# A helical minibinder against a Ktedonobacteria nitroreductase domain

The target is a nitroreductase domain-containing protein from Ktedonobacteria: MDARASIREYDNNPVTVAQLGEFLYRVARVKEVHQNGETGDITKRPYPCSGAAYEIEFYLTIDRCEGLTPGFYWYDPLNHALSFIREANQDTENMLSEASRSAGGHSRPQILINLAARFQRVSWKYQSIAYALTLKNVGVIYSTMYLVATAMNLAPCALGAGDSDRFTKLSGTDYLKETSVGEFLLGSKPVK

The starting design is a 63-residue minibinder: HSEEIRELLAELERLVRKTDRLVEKIEASDDDEEDEELARELRELKREWNQRFRDLHDAFWRR

Here is the predicted structure of the unmutated complex.
Amino acid sequence: MDARASIREYDNNPVTVAQLGEFLYRVARVKEVHQNGETGDITKRPYPCSGAAYEIEFYLTIDRCEGLTPGFYWYDPLNHALSFIREANQDTENMLSEASRSAGGHSRPQILINLAARFQRVSWKYQSIAYALTLKNVGVIYSTMYLVATAMNLAPCALGAGDSDRFTKLSGTDYLKETSVGEFLLGSKPVK
Amino acid sequence: HSEEIRELLAELERLVRKTDRLVEKIEASDDDEEDEELARELRELKREWNQRFRDLHDAFWRR
């Protein structure tokens, strides 16, 4: 539990859609390198692997981002675009409020990013491999997000896994078996 | 605090390598007794990752 309160943690001008797009693009490229996509060793294995089996999807809850309507979005890495899922509602508000508490502040988050993984029903061996790779992917993504945000003078904040049940309800992914495995806040840094 | 962040990122890189090695062990395993030990290693790895996630949160806490 954190008693810190600050109403000046983010700038009055929010992250712009151009900044968000650049952030997501840079993070997605590093994610691809670490998730065995482009460097080749796993492509040589005889295992029946789907290319998407261990990928982390980014879902975004937008409160304030210049150029975007508040709401819930999916990041499409193939088109480098945000796909609108639904308008802001009580569930998105609750997601933002819970994330704010997890960050230890009373400031309103601008952008919440949920990292979602899809787990398949397979043997213990492959479930354990999938779980281990998900831990690694979340860790790599978190560290990449911190480095990119720092390089872009944005405010990063990694959280825990978040409210997985609310994420599933909001995203409608329960029948797709996606689970929130991480949350990350992104906001604008105050000008000195 | 930027030295704290650098040390944390180095620990994360070490944990990435440890994770890859555990995946290799699990892939190679043919033995039920070894599988039980690997499951224990996986639970320990999960605890290490969760601690590093908390450390990232704490290190980037703004005042």

The binder lays two helices along a mostly helical surface of the target. Near the turn between them, binder I26, D35 and A39 gather around target W124. In the middle, binder V16, T19, D20 and W49 surround target K136. At the far end, binder F53, L56 and F60 cover the patch around target Y142 and Y146.

All structures and binding effects described here are computed, and none has been measured. Each design is compared with the baseline, the best design so far. Changes are always in the binder, and residues numbered above 63 are always the target's.

## The target-facing side of helix 2

We begin with W49F. The tryptophan sits midway along helix 2, against target L135, K136 and G139. The change is expected to hurt. Phenylalanine keeps L135 and G139 but loses K136, and new contacts from binder H57 and F60 farther along do not compensate. The smaller ring probably cannot span the surface that the indole covers.

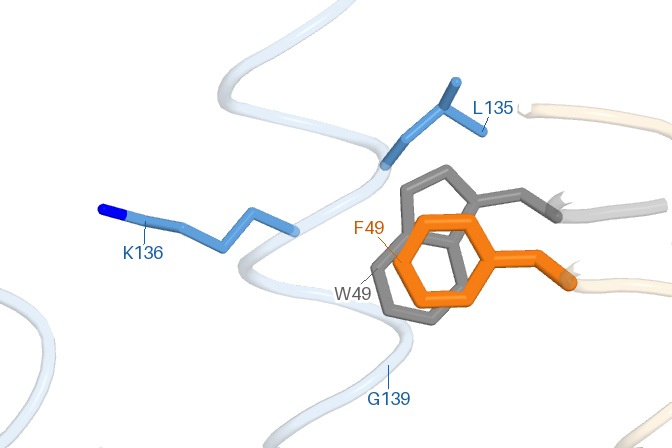
W49F beside target L135, K136 and G139, with the old side chain gray, the new one orange and target residues blue. Only one of the repeated predictions is pictured each time, with dashes for its possible hydrogen bonds; only those that persist from model to model count as bonds in the text.

K46E reverses a charge one turn away, where the lysine hydrogen-bonds to target Y131 and lies against Y131 and L135. Predicted binding is about the same, and the baseline stays. Glutamate makes the same contacts, which suggests that either charge can serve. Elsewhere, binder L12 meets V140 and binder S29 gains a backbone hydrogen bond to K125.

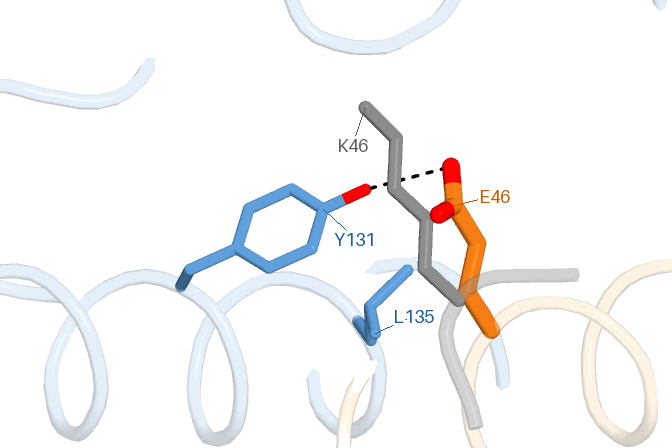
K46E with target Y131 and L135.

## The edges of the site and helix 1

Near the binder's C-terminus, W61R replaces a tryptophan that rests on target A103. This is expected to make little difference and is not kept. Arginine only grazes A103 and G104, so the tryptophan's packing seems to bring little net benefit.

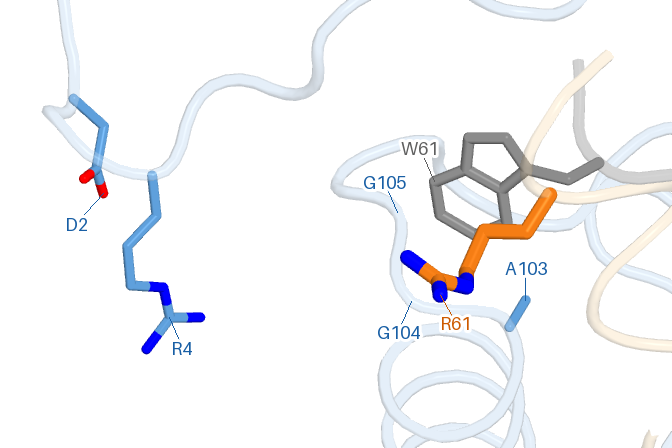
W61R near target D2, R4, A103, G104 and G105.

T19Q lengthens a helix 1 residue that sits against target A132 and K136. The result is a far poorer predicted binder. It cannot be placed reliably on the target, so there are no new contacts to read. My guess is that the helices approach too closely here to admit glutamine.

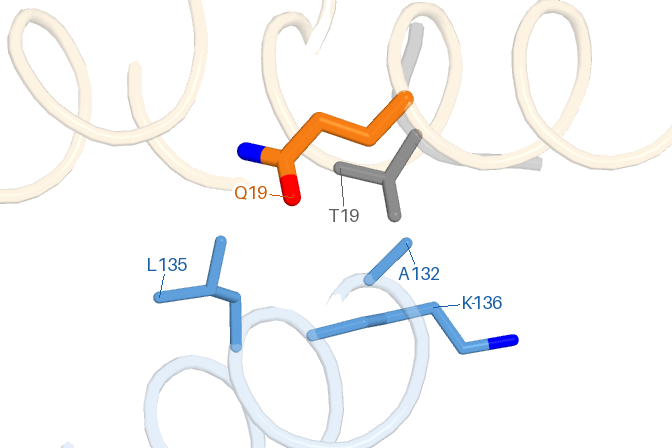
T19Q laid onto the earlier design's pose, with target A132, L135 and K136.

W61A returns to the tryptophan on target A103 and trims it to a methyl group. This design is a better predicted binder and becomes the baseline. Alanine makes no persistent contact with the target, so new packing does not explain the gain. Since arginine performs much like tryptophan, a bulky side chain may carry a cost at this edge that alanine avoids.

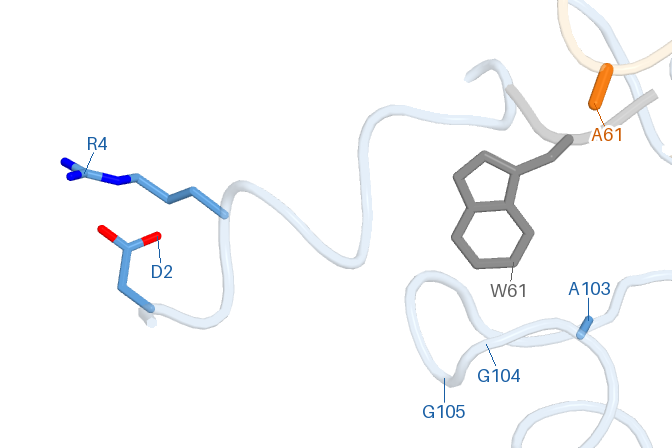
W61A near target D2, R4, A103, G104 and G105.

With A61 in place, F60M changes its neighbor, whose ring lies on target Y146 and T150. The prediction is essentially level, and phenylalanine stays. Methionine keeps Y146 and reaches P156, C157 and A158. Binder I5, L9 and S29 gain contacts, while binder L56 loses Y146. It looks like an even trade between two hydrophobic arrangements.

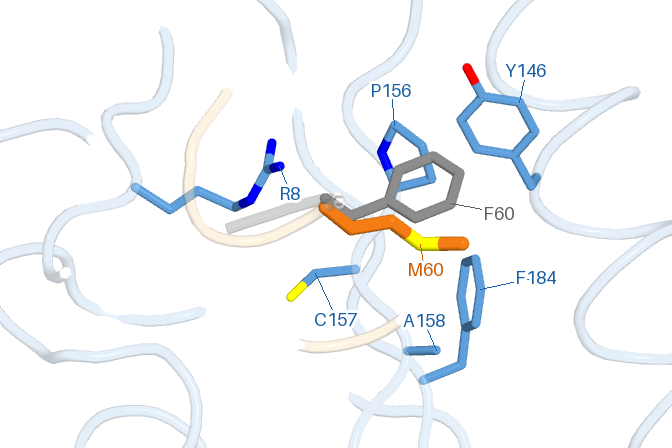
F60M with the old binder laid onto the new pose, among target residues including Y146, P156, C157 and A158.

E13R reverses the charge of a helix 1 residue that has no lasting contact with the target. It is expected neither to help nor to hurt, and is left behind. Arginine finds no partner either, presumably because the position faces solvent. Binder S29 and H57 gain hydrogen bonds and binder A39 loses W124, with no evident net effect.

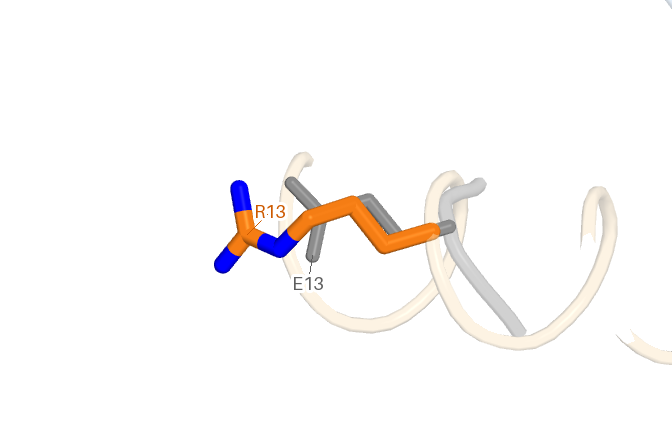
E13R, with no target residue close enough to be drawn.

## Along the target surface from S128 to S143

L42M alters a helix 2 leucine nestled against target S128, Y131 and A132. The change is expected to hurt badly, and no convincing bound arrangement emerges. Methionine is also hydrophobic and of similar size, so the likely issue is shape: the branched leucine may fill this spot in a way that a flexible, unbranched chain cannot.

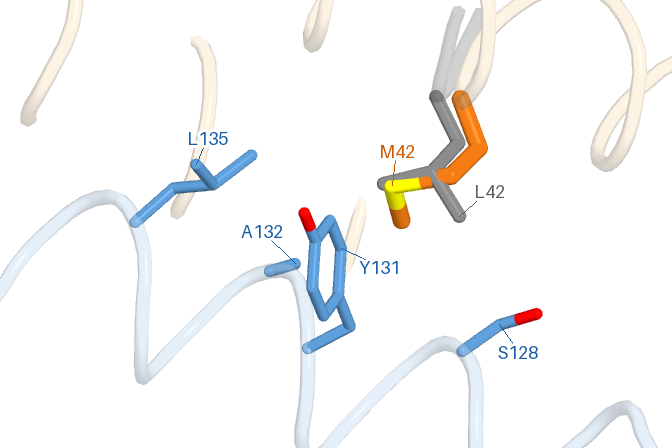
L42M with target S128, Y131, A132 and L135.

On helix 1, V16Q replaces a valine that leans on target K136. Predicted binding falls sharply, and the binder's position becomes uncertain. Lysine has a long hydrocarbon stem that suits a small nonpolar neighbor. A longer, polar glutamine may crowd that stem or bury an amide without a partner.

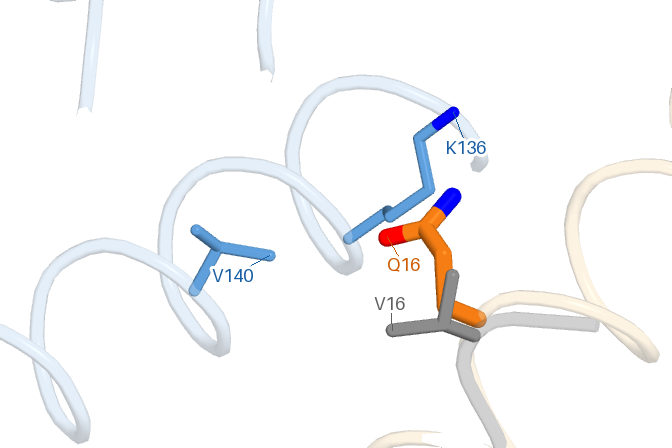
V16Q laid onto the earlier design's pose, with target K136 and V140.

K46E is now made in the baseline carrying A61, where the lysine touches only target L135. Here the change is expected to help, and it is carried forward. Glutamate keeps L135 and adds both packing and a hydrogen bond with Y131. In the starting design lysine already makes those contacts, which may be why the same change is neutral there. The value of a change can depend on the sequence around it.

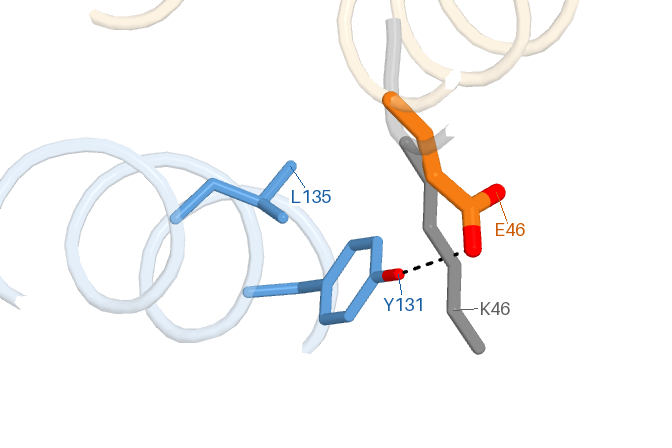
K46E beside target Y131 and L135.

W49F is also repeated, with E46 and A61 present and the tryptophan still on target L135, K136 and G139. This design is a much poorer predicted binder. Phenylalanine holds L135 and K136 but loses G139, and the binder shifts. Its I5 and L9 gain contacts around Y146, while its V23, I26 and E27 lose contacts with I129, W124 and K125, respectively. Again the smaller ring covers only part of the patch, apparently unsettling the whole fit this time.

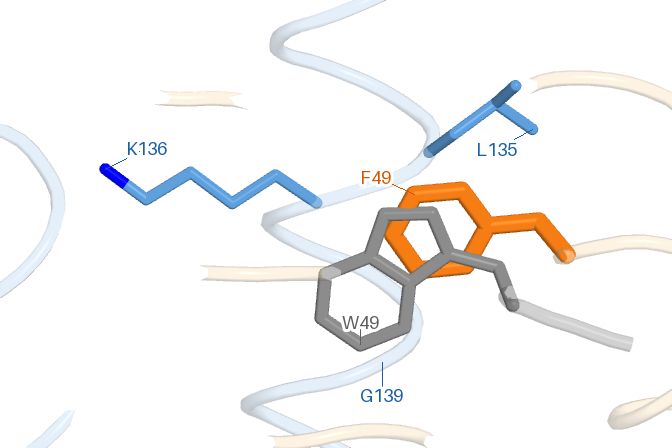
W49F with target L135, K136 and G139.

L12S puts a small polar residue in place of a helix 1 leucine that only brushes target S143. The change is expected to hurt. Serine brushes S143 too, so the contacts offer no explanation. Leucine favors a helix more than serine does, and it may help hold the binder's own helices together.

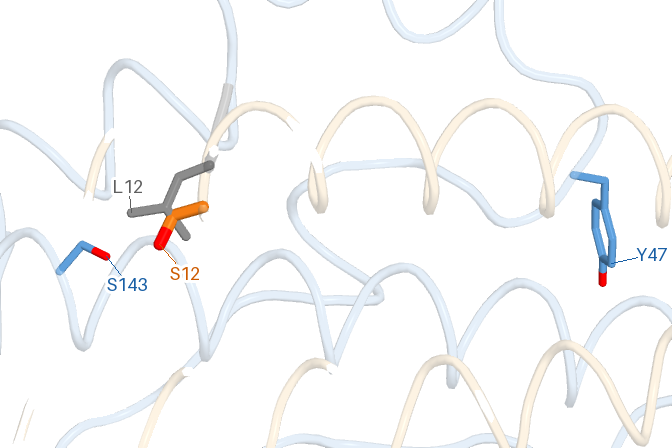
L12S with target Y47 and S143.

W49V exchanges the indole lying across target L135, K136 and G139 for a short, branched side chain. A far poorer predicted binder results, with no dependable placement on the target. Because G139 has no side chain, it leaves room on the helix surface for a broad ring. Valine, like phenylalanine, is probably too small to fill that space.

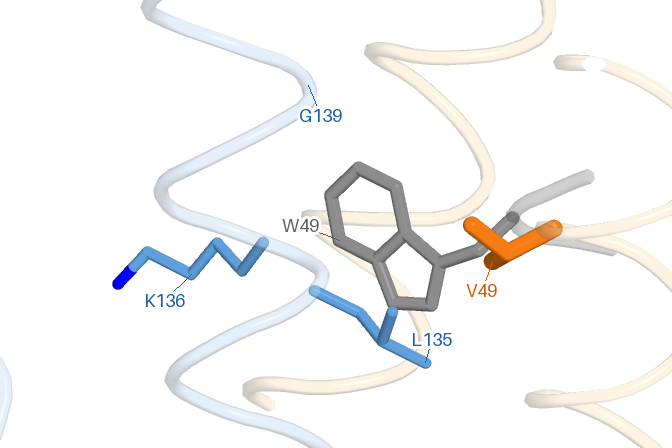
W49V with target L135, K136 and G139.

## The end of helix 1, near K125 and I129

I26M changes an isoleucine that contacts target W124, K125, S128 and I129. The design is a better predicted binder, and M26 joins E46 and A61 in the baseline. Methionine lies against K125 and I129 and makes a backbone hydrogen bond to K125. The binder shifts, so that its D35 gains packing and a salt bridge with K125 and its F53 reaches L135. In exchange, binder E27 loses K125 and I129, and binder L42 loses Y131. The gain plausibly comes from this reseating, which a flexible side chain may allow.

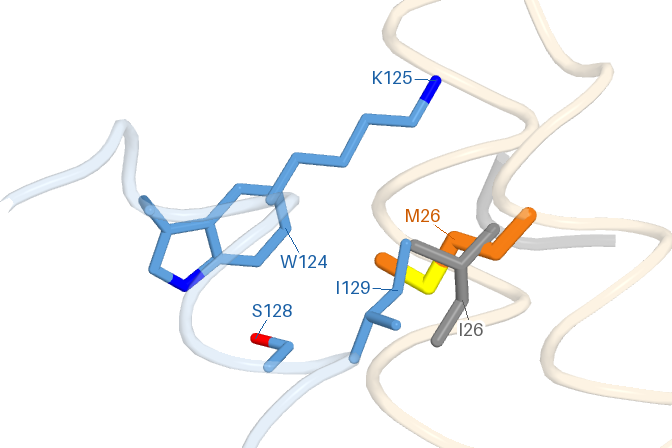
I26M with target W124, K125, S128 and I129.

One turn back, V23Y introduces an aromatic ring where valine meets target I129 and L133. This is expected to hurt severely, and the modelled complex is too uncertain to interpret. Valine probably fits snugly against these aliphatic side chains, leaving no room for tyrosine.

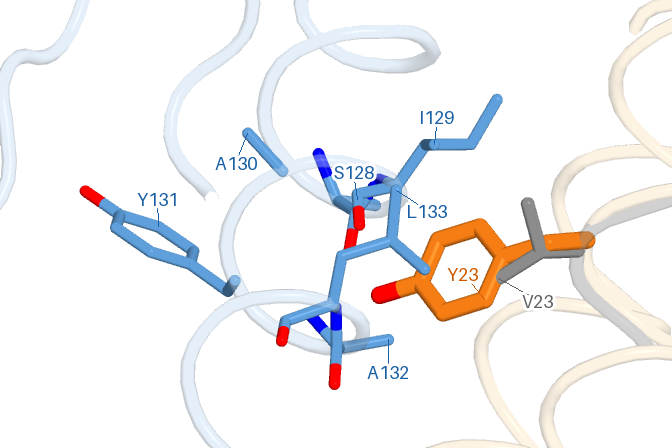
V23Y laid onto the earlier design's pose, with target S128 through L133.

## The end of helix 2, near A158

H57R replaces a histidine that, in this baseline, makes only glancing contact with target A158. The design is a poorer predicted binder. Arginine hydrogen-bonds to the backbone of S102 and rests on C157, but it also comes close to the target's positively charged R8. At the other end, some contacts return while the salt bridge from binder D35 to K125 disappears. Charge repulsion and that loss may outweigh the additions.

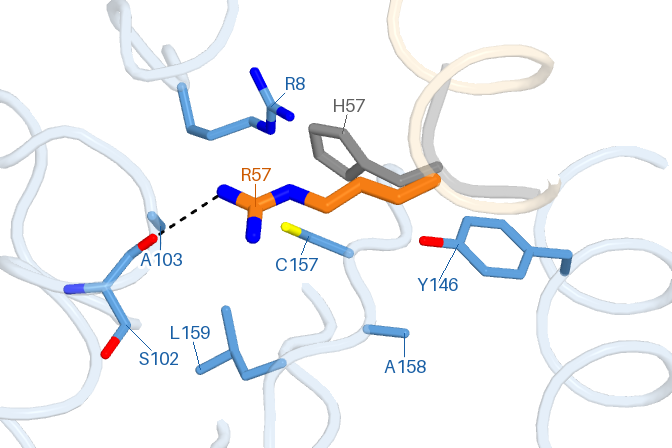
H57R among target residues including R8, S102, C157 and A158.

H57P swaps the same histidine, at the fringe of target A158, for proline. Predicted binding is far weaker. The binder moves, with proline now against V138 and V181 and making a backbone hydrogen bond to Y131. Helix 1 gains contacts with V140 and L147, but binder M26 and D35 lose their packing on K125, and the salt bridge goes too. Proline lacks the backbone NH that a helix needs, so it likely distorts helix 2.

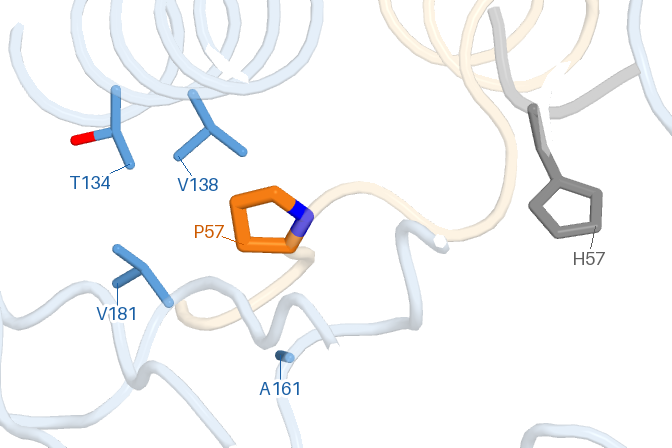
H57P with the old binder laid onto the new pose, beside target T134, V138, A161 and V181.

Next door, D58Y changes an aspartate with no stable target contact. The change is expected to hurt greatly, and the binder has no well-defined position. The baseline contacts do not explain this. The aspartate may support the binder's own helix, or an exposed tyrosine may encourage competing arrangements.

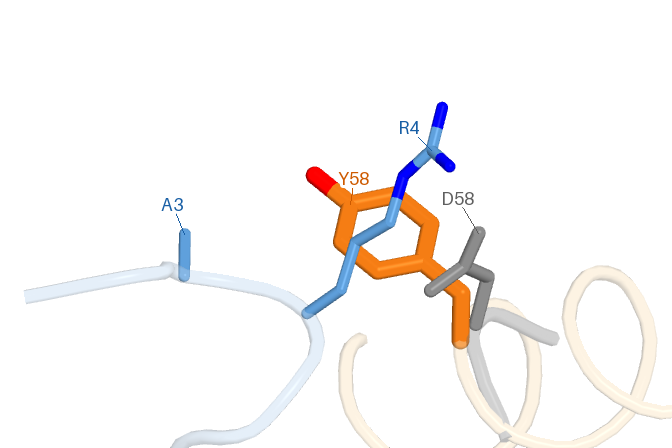
D58Y laid onto the earlier design's pose, with target A3 and R4.

## What this surface wants from a binder

The best design carries I26M, K46E and W61A, and is a far better predicted binder than the start: HSEEIRELLAELERLVRKTDRLVEKMEASDDDEEDEELARELRELEREWNQRFRDLHDAFARR

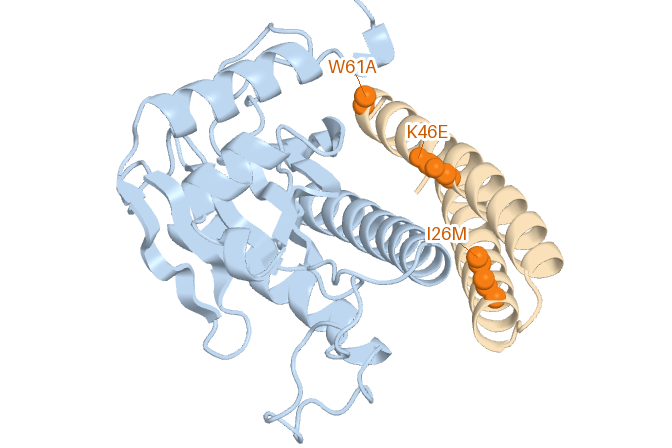
The whole final complex, with the target pale blue, the binder pale orange and side chains that differ from the start as orange spheres.

The predictions favor a closely fitted, largely hydrophobic center. In the final complex, which is modelled with confidence, binder W49 spans target L135, K136 and G139, and binder L42 sits on S128 and A132. The compact binder residues V16, T19 and V23 line the surface from I129 to K136. Every replacement tried at these positions is expected to hurt. Binder D20 forms a salt bridge with K136, and binder F53, L56 and F60 extend the packing toward Y142 and Y146. Of those, only F60 is varied, and methionine does about as well.

Around that center, the predictions favor methionine at binder position 26, with D35 pairing with target K125, and a small alanine at 61. They favor glutamate at 46 once A61 is present, although its hydrogen bond to Y131 does not persist in the final complex. They disfavor shrinking W49, enlarging the residues at 16, 19 or 23, and putting arginine or proline at 57. They also favor keeping binder L12 and D58, so a residue with little or no target contact is not necessarily free to change.